The target is a nuclear transport factor 2 family protein from Kineosporia.

Target sequence: MTTDLTTDHTTTLTALEARIQRLEDRAAIVDVVISYAAAIDRRDWDTWSSLFTDQVHVDFSEAGLPAADFPREQFVGFARQGLDPWPATQHLSPNHQVVIDGDEAVCYSSMYAQHHTEQGDYVMRGSYDNHLVRTANGWKIARLVQHVSWLEGDPRMATSS

Starting minibinder sequence: GKEKEIEDMIAFLIDAKEVIKEQYEIVKNETSGKDKKKAKRLLKIQIIQFEVRVALLIRKINE

Predicted structure:
Amino acid sequence: MTTDLTTDHTTTLTALEARIQRLEDRAAIVDVVISYAAAIDRRDWDTWSSLFTDQVHVDFSEAGLPAADFPREQFVGFARQGLDPWPATQHLSPNHQVVIDGDEAVCYSSMYAQHHTEQGDYVMRGSYDNHLVRTANGWKIARLVQHVSWLEGDPRMATSS
Amino acid sequence: GKEKEIEDMIAFLIDAKEVIKEQYEIVKNETSGKDKKKAKRLLKIQIIQFEVRVALLIRKINE
């Protein structure tokens, strides 16, 4: 009559642990996507670099970068070259839609990438598809796809003297 | 250093030229009016971004 109580408590604890894990995973994945935007605007390249796996697949081909697998250091170098000319930037990556399947996840976000100079601004509008994997050091971006909807302003302001 | 940075910027331009070439093939082959319009918009964005990267390389060389 009471012989199943131990099994019921173990099953309940396992179910609760799984629910907690899903909540923690969602929070961690969203934090990675938010940190991508926040760290790049602060030029915190150490934090920004830590968000990716050692090899990361990047597809920014809609904006002119060939889709390729990069060593993380190379992708970070590319990002620095593109951002350093701008005195100020503001990236917003809201509207998160997360799907988790075990140790893998996908996170969609909007992309609102603002770049500012005293002579003029440039804004890219679109979205990101982030593919993340759980690692020993947390969730990391293993694949990133950028979709471009439109530009406003002039990206050539990066080269204004 | 600077030499490595210049070499990386040149390699980027070589790859970016291929992206533009591939995008133009998409424009040529697309038969849907809506999809062709989007393909053309992306091509223009890629060409403008290429121009920016050329200008950045010139600045790096002149430093």

All structures and binding effects here are model predictions, so experiments might show something different.

## Variant 1: E5M+L42F+A55E

In the binder's first helix, Glu5 grazed target Gln81. In its second, Leu42 lay against target Glu62 and Ala55 against Thr159. Computed binding stayed about level. Met5 reached target Gly77, while Phe42 and Glu55 kept the old partners, suggesting tolerant positions. The starting design remained the template.

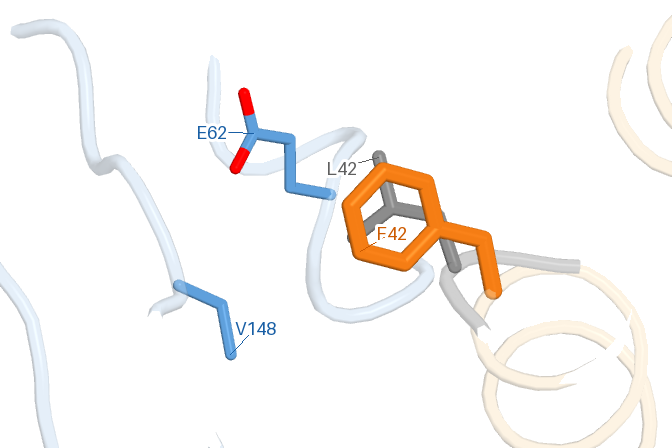
L42F beside target Glu62 and Val148, with the old side chain gray, the new one orange and target residues blue. Here and below, any dashes link polar atoms that lie close in one sampled model; a bond that most other predictions lack is treated as absent in the text.

## Variant 2: Q46Y+Q49Y

Two second-helix glutamines became tyrosines. Gln46 had hydrogen-bonded to the backbone of target Ser61 and Glu62, and Gln49 to target Tyr122. The modelled interaction got weaker. Tyr46 kept the Ser61 bond and Tyr49 lay against target Gly64, Leu65 and Phe78, but that packing apparently did not repay the lost hydrogen bonds.

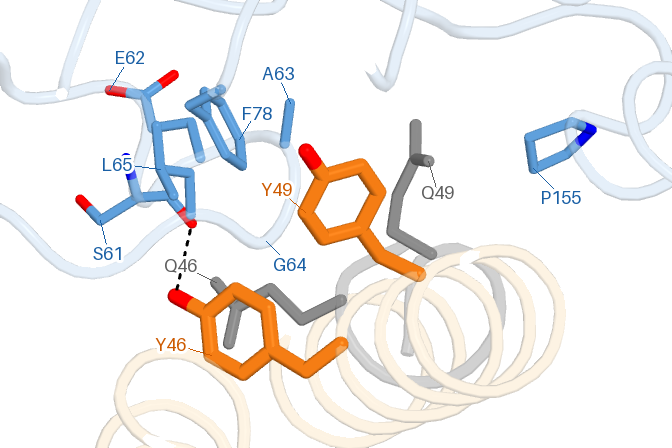
Q46Y+Q49Y with target Ser61 through Leu65 and Phe78.

## Variant 3: A16K+I45T

Ala16, in the first helix, only brushed target Gly64 and Pro66, while Ile45, in the second, rested on target Leu151. The calculation was essentially indifferent. Lys16 hydrogen-bonded to the backbone of target Gly64 and Leu65, and Thr45 met Ala63. Lost packing, including binder Phe12 against target Leu65, may have cancelled those gains.

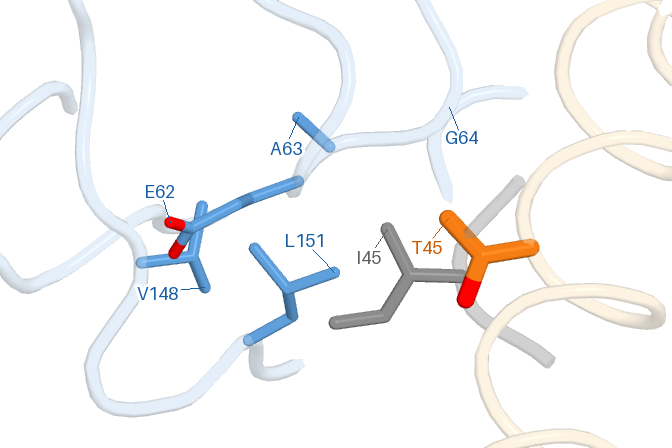
I45T near target Ala63 and Leu151.

## Variant 4: L42I+E51T+R59I

Along the second helix, Leu42 touched target Glu62, Glu51 formed a salt bridge with target Arg156, and Arg59 hydrogen-bonded to the backbone of target Ala158. Computed binding went down. Both isoleucines still touched the target, but Thr51 hardly reached Arg156. Losing the salt bridge, the backbone bond or both is the likely cost.

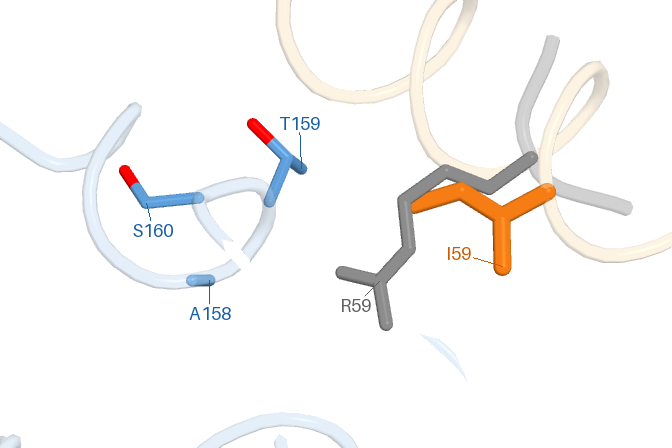
R59I beside target Ala158, Thr159 and Ser160.

## Variant 5: V52Q+A55P

In the second helix, Val52 sat against target Pro155 and Arg156, and Ala55 against Thr159. This pair was strongly disfavored by the calculation. The binder could not be placed reliably, leaving no contacts to interpret. Proline may have disrupted the helix, and glutamine may have suited valine's nonpolar contact poorly.

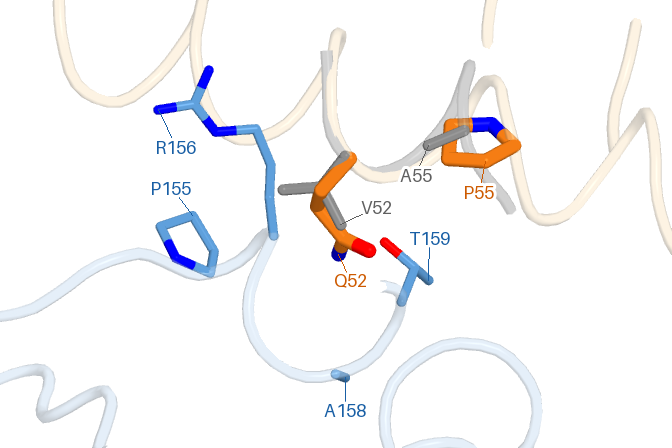
V52Q+A55P with target Pro155, Arg156 and Thr159.

## Variant 6: E5D+Q46K+Q49N

Binder Glu5 skimmed target Gln81, Gln46 bonded to the backbone of target Ser61 and Glu62, and Gln49 bonded to Tyr122. The modelled interface deteriorated. Asp5 stayed peripheral, Lys46 lost the Glu62 bond, and Asn49 bonded to the backbone of target Ala63 instead of Tyr122. Glutamine's length and amide group may fit these sites better.

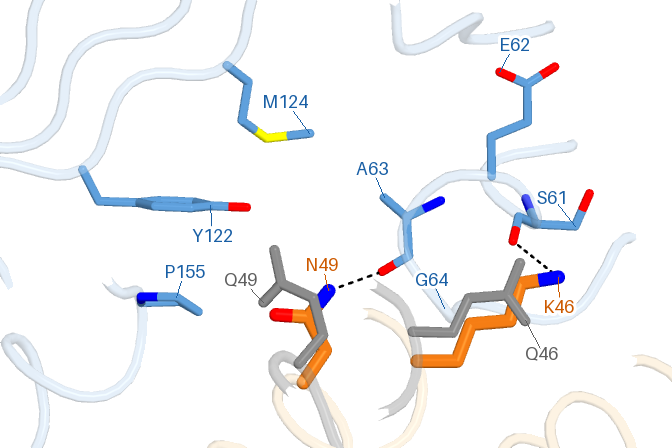
Q46K+Q49N with target Ser61 through Gly64 and Tyr122.

## Variant 7: R41Q+R53M+L56M

In the second helix, Arg41 bonded to the backbone of target Ser149, Arg53 leaned on target Phe78, and Leu56 touched target Pro85 and Thr159. Computed binding went up, and this became the template.

Gln41 made only glancing contact, Met53 settled against target Leu65, and Met56 against Gln81 and Gly82. Binder Phe12 also gained target Phe70, although Gln49 lost its Tyr122 bond. Methionine plausibly suits the nonpolar surface at Leu65 and Phe78 better than arginine, but no mutation was tested alone.

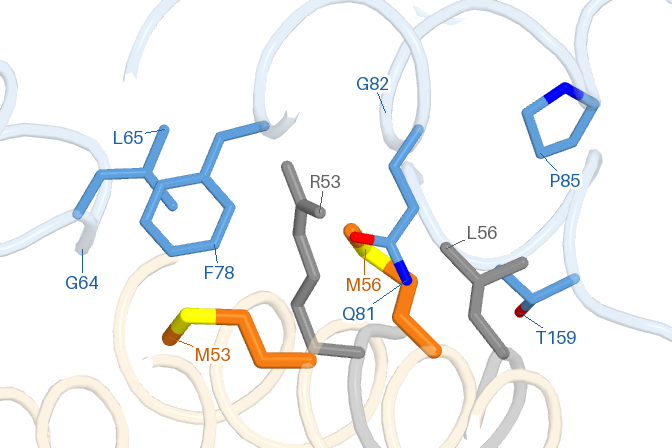
R53M+L56M with target Leu65, Phe78, Gln81 and Gly82.

## Variant 8: A16G+L42G

In the new template, Ala16 touched target Pro66 and Leu42 touched target Val148. Removing both side chains left the modelled interaction about as strong. Gly16 scarcely reached Pro66 and Gly42 had no lasting partner. Either the old contacts mattered little, or new ones, such as a bond from binder Gln49 to the target's Ala63 backbone, compensated.

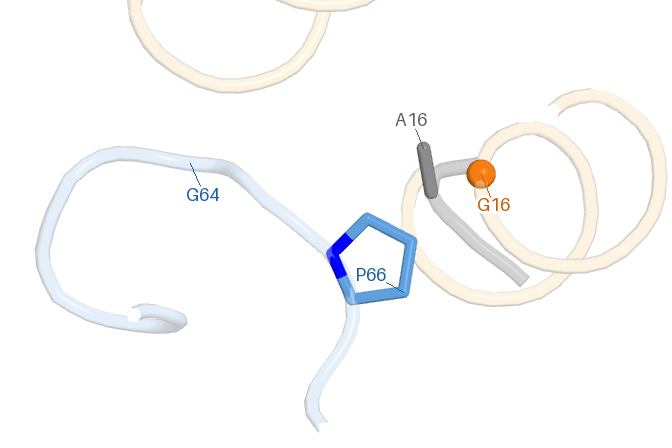
A16G beside target Gly64 and Pro66.

## Variant 9: D15P+E51K

Asp15, in the first helix, rested on target Pro66, and Glu51 paired with target Arg156. These mutations were predicted to diminish binding. Pro15 kept its contact, but Lys51 put a positive charge beside Arg156. Repulsion is a likely cause, though proline may also have strained the helix.

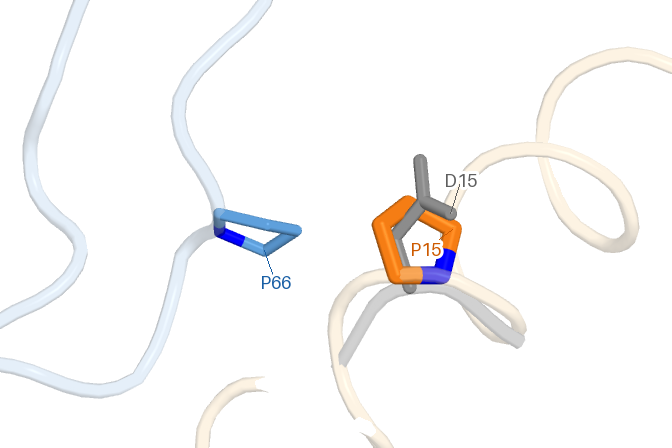
D15P beside target Pro66.

## Variant 10: I45F+Q49E

Binder Ile45 lay among target Tyr122, Leu151 and Pro155, and Gln49 against target Gly64 and Leu65. Computed binding hardly moved. Phe45 kept those neighbors and added target Glu152, while Glu49 kept only Leu65. There seemed to be room for a ring at position 45, without a net benefit in this pairing.

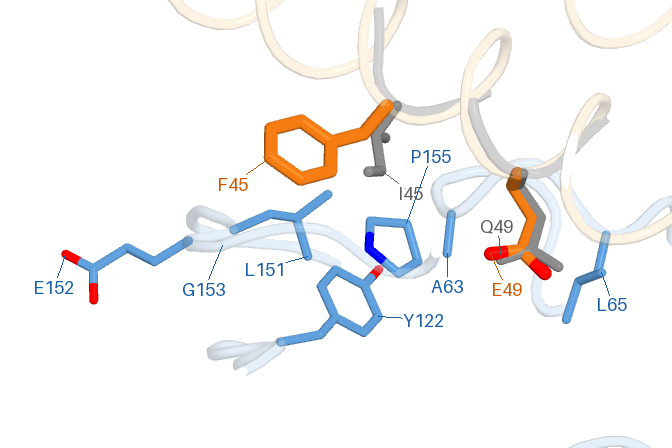
I45F+Q49E with target Leu65, Tyr122, Leu151, Glu152 and Pro155.

## Variant 11: A16R+Q46H+M56N

Binder Ala16 touched target Pro66, Gln46 bonded to the target backbone at Ser61 and Glu62, and Met56 covered target Gln81 and Gly82. The calculation disfavored this variant. Arg16 bonded to the backbone of target Gly64 and Leu65, but His46 lost the Glu62 bond and Asn56 nearly lost contact. Binder Phe12 also left target Leu65 and Pro66, so reduced nonpolar packing may have outweighed the new bonds.

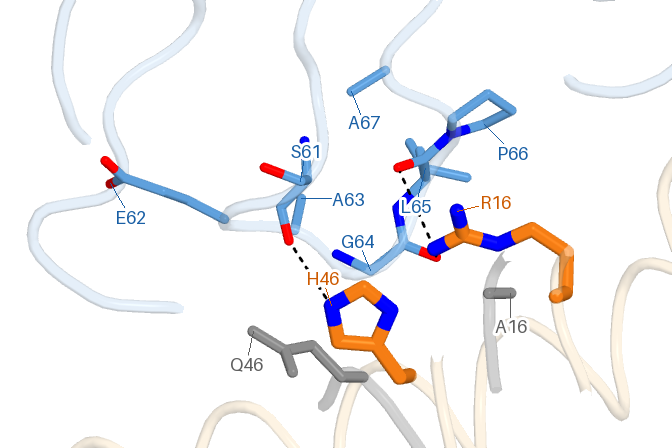
A16R+Q46H along target Ser61 through Ala67.

## Variant 12: V52Y+R59L

Binder Val52 sat against target Pro155 and Arg156, while Arg59 now only brushed target Pro85 and Thr159. A weaker modelled interaction followed. Tyr52 kept valine's partners, Leu59 made no persistent contact, and binder Met56 lost target Gln81. The ring may have been too bulky, although the contacts do not settle this.

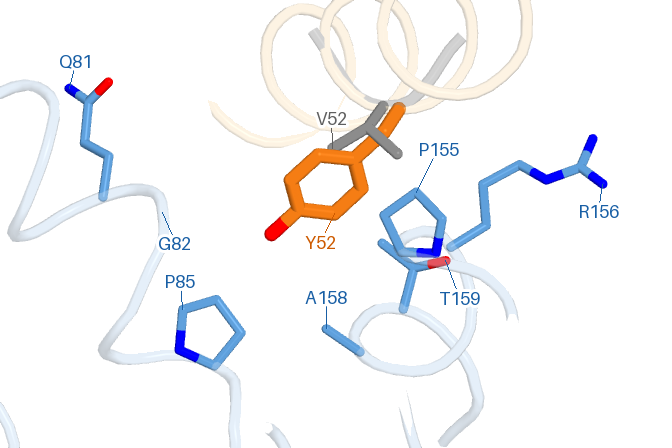
V52Y near target Gln81, Pro85, Pro155 and Arg156.

## Variant 13: I45V+V52D+R59E

Binder Ile45 touched target Tyr122, Leu151 and Pro155, Val52 met target Pro155 and Arg156, and Arg59 was marginal. Computed binding fell sharply. No dependable bound arrangement emerged, so the reason is uncertain. Forcing a charged aspartate against Pro155 could be costly, and the other mutations may have contributed.

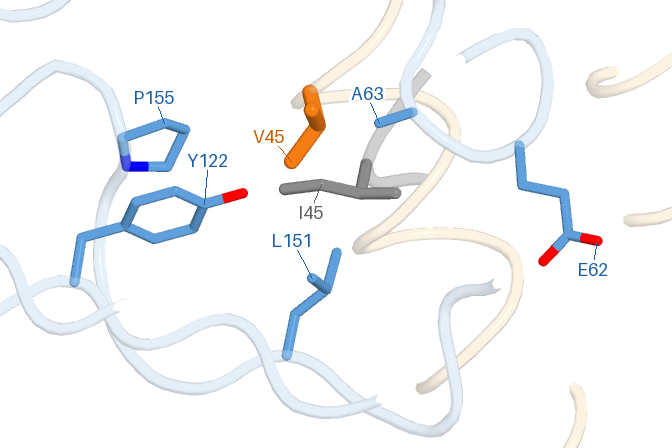
I45V with target Tyr122, Leu151 and Pro155.

## Variant 14: D15N+M56L

Binder Asp15 touched target Pro66, and Met56, here returned to its original leucine, lay on target Gln81 and Gly82. The modelled interface improved, and both mutations entered the template.

Asn15 only grazed target Pro66 and Ala67, while Leu56 spanned target Gln81 and Thr159. Binder Asp8 gained target Phe78, and Ile45 and Gln49 engaged target Ala63, the latter through a backbone hydrogen bond. The helices may have seated better overall. The reversal also hints that Met56 was not needed for the gain in variant 7.

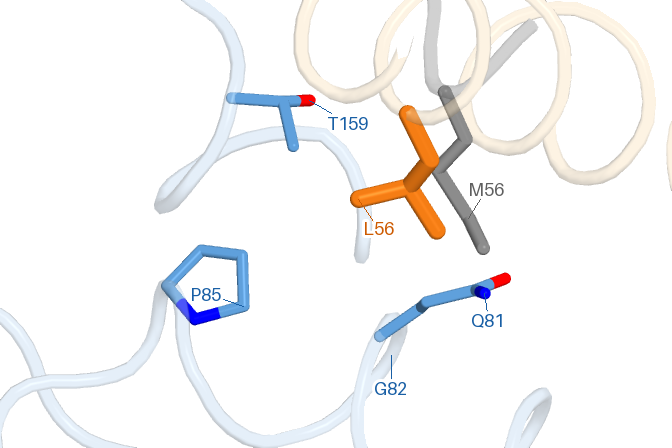
M56L among target Gln81, Gly82, Pro85 and Thr159.

## Variant 15: Q46L+Q49Y

Binder Gln46 now rested on target Gly64, while Gln49 bonded to the target's Ala63 backbone and touched its Gly64, Leu65 and Pro155. The pair was predicted to diminish binding greatly. Leu46 kept Gly64, but Tyr49 lost the hydrogen bond and Pro155, and binder Leu56 and Lys60 lost target Gln81. As in variant 2, tyrosine may have fitted poorly against this loop, though position 46 changed both times.

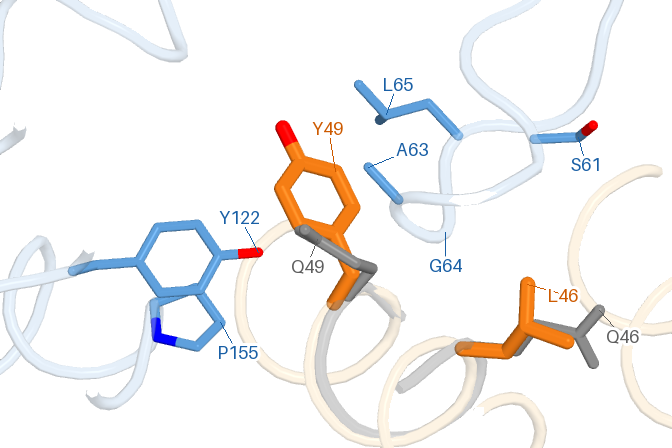
Q46L+Q49Y with target Ala63, Gly64, Leu65 and Pro155.

## Variant 16: A16F+I45L

Binder Ala16 touched target Pro66, and Ile45 touched target Ala63 and Leu151. The calculation favored this variant, which became the template. Phe16 covered target Leu65 as well as Pro66, and Leu45 added target Gly64 to the existing partners. Broader nonpolar packing on the same loop from both helices probably helped, though the two contributions cannot be separated.

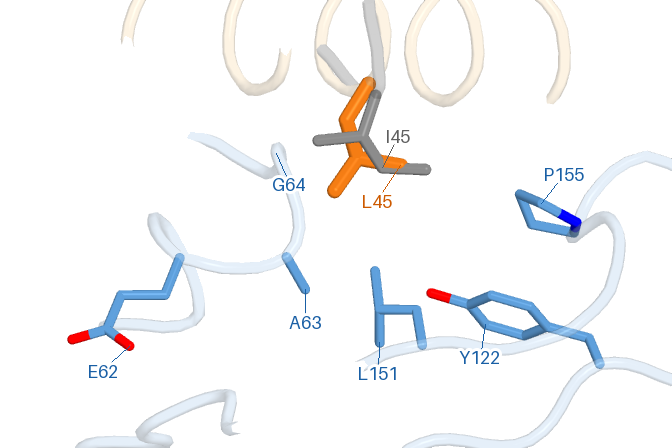
I45L beside target Ala63, Gly64 and Leu151.

## Variant 17: F12D+V52L+L56K

Phe12, in the first helix, nestled among target Pro66, Phe70 and Phe78. Val52 met target Pro155 and Arg156, and Leu56 met target Gln81 and Thr159. The modelled interaction got much weaker. The binder shifted, Asp12 found no stable partner, and Lys56 kept only Gln81, while Leu52 retained valine's contacts. Binder Asp8 and Met9 also lost Phe78, suggesting that removing the ring loosened the first helix.

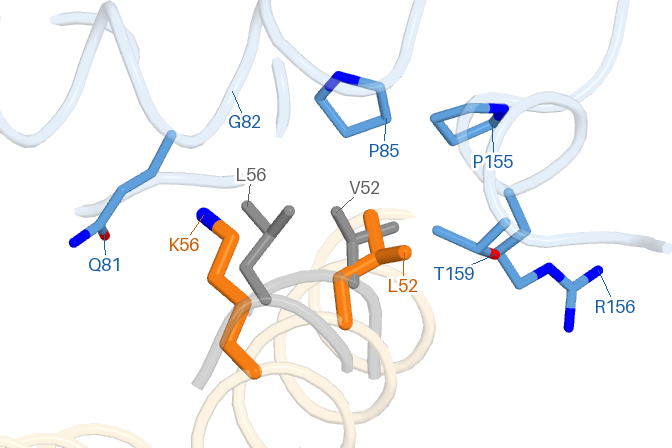
V52L+L56K with target Gln81, Pro155, Arg156 and Thr159.

## Variant 18: F12Y+F16Y+E51D

Binder Phe12 contacted target Pro66, Phe70 and Phe78, Phe16 covered target Leu65 and Pro66, and Glu51 paired with target Arg156. Computed binding dropped. Tyr12 and Tyr16 bonded to the target backbone at Pro66 and Gly64 respectively, but the shorter Asp51 touched Arg156 without a salt bridge. That loss, or the cost of taking the hydroxyls out of water, could explain the decline.

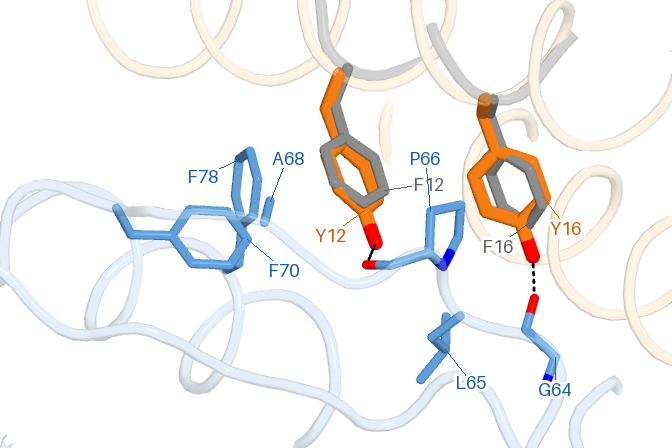
F12Y+F16Y with target Gly64, Leu65, Pro66, Phe70 and Phe78.

## What the predictions favor

The best design was variant 16, carrying D15N+A16F+R41Q+I45L+R53M relative to the start. Its computed binding was far stronger than the starting design's, and its interface was predicted with confidence.

Final sequence: GKEKEIEDMIAFLINFKEVIKEQYEIVKNETSGKDKKKAKQLLKLQIIQFEVMVALLIRKINE

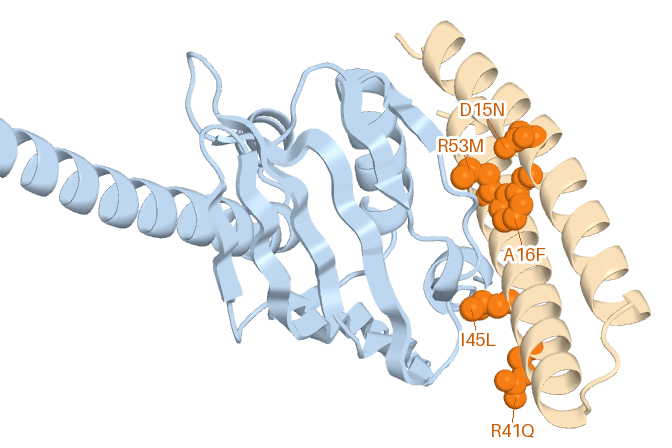
The final complex, with the target pale blue, the binder pale orange and side chains that differ from the start as orange spheres.

The predictions favor nonpolar coverage of target Leu65, Pro66, Phe70 and Phe78. The binder's first helix supplied it through Phe12 and Phe16, flanked by Met9 and Val19. Variants that added backbone hydrogen bonds here through lysine, arginine or tyrosine brought no net gain.

On the second helix, they favor leucine at 45 between target Ala63 and Leu151, and glutamines at 46 and 49 against the target backbone around Gly64. Further along, they favor glutamate at 51, long enough to pair with target Arg156, and a compact valine at 52 against target Pro155. Methionine at 53 and leucine or methionine at 56 accompanied gains, while position 42 appeared tolerant.

The calculations argue against helix prolines, charged residues at binder positions 12, 52 and 56, tyrosine at 49, and the tested replacements of Gln46, Glu51 and Val52. Because every variant combined mutations, these preferences remain inferences, firmest where a pattern recurred, as with the salt bridge to target Arg156.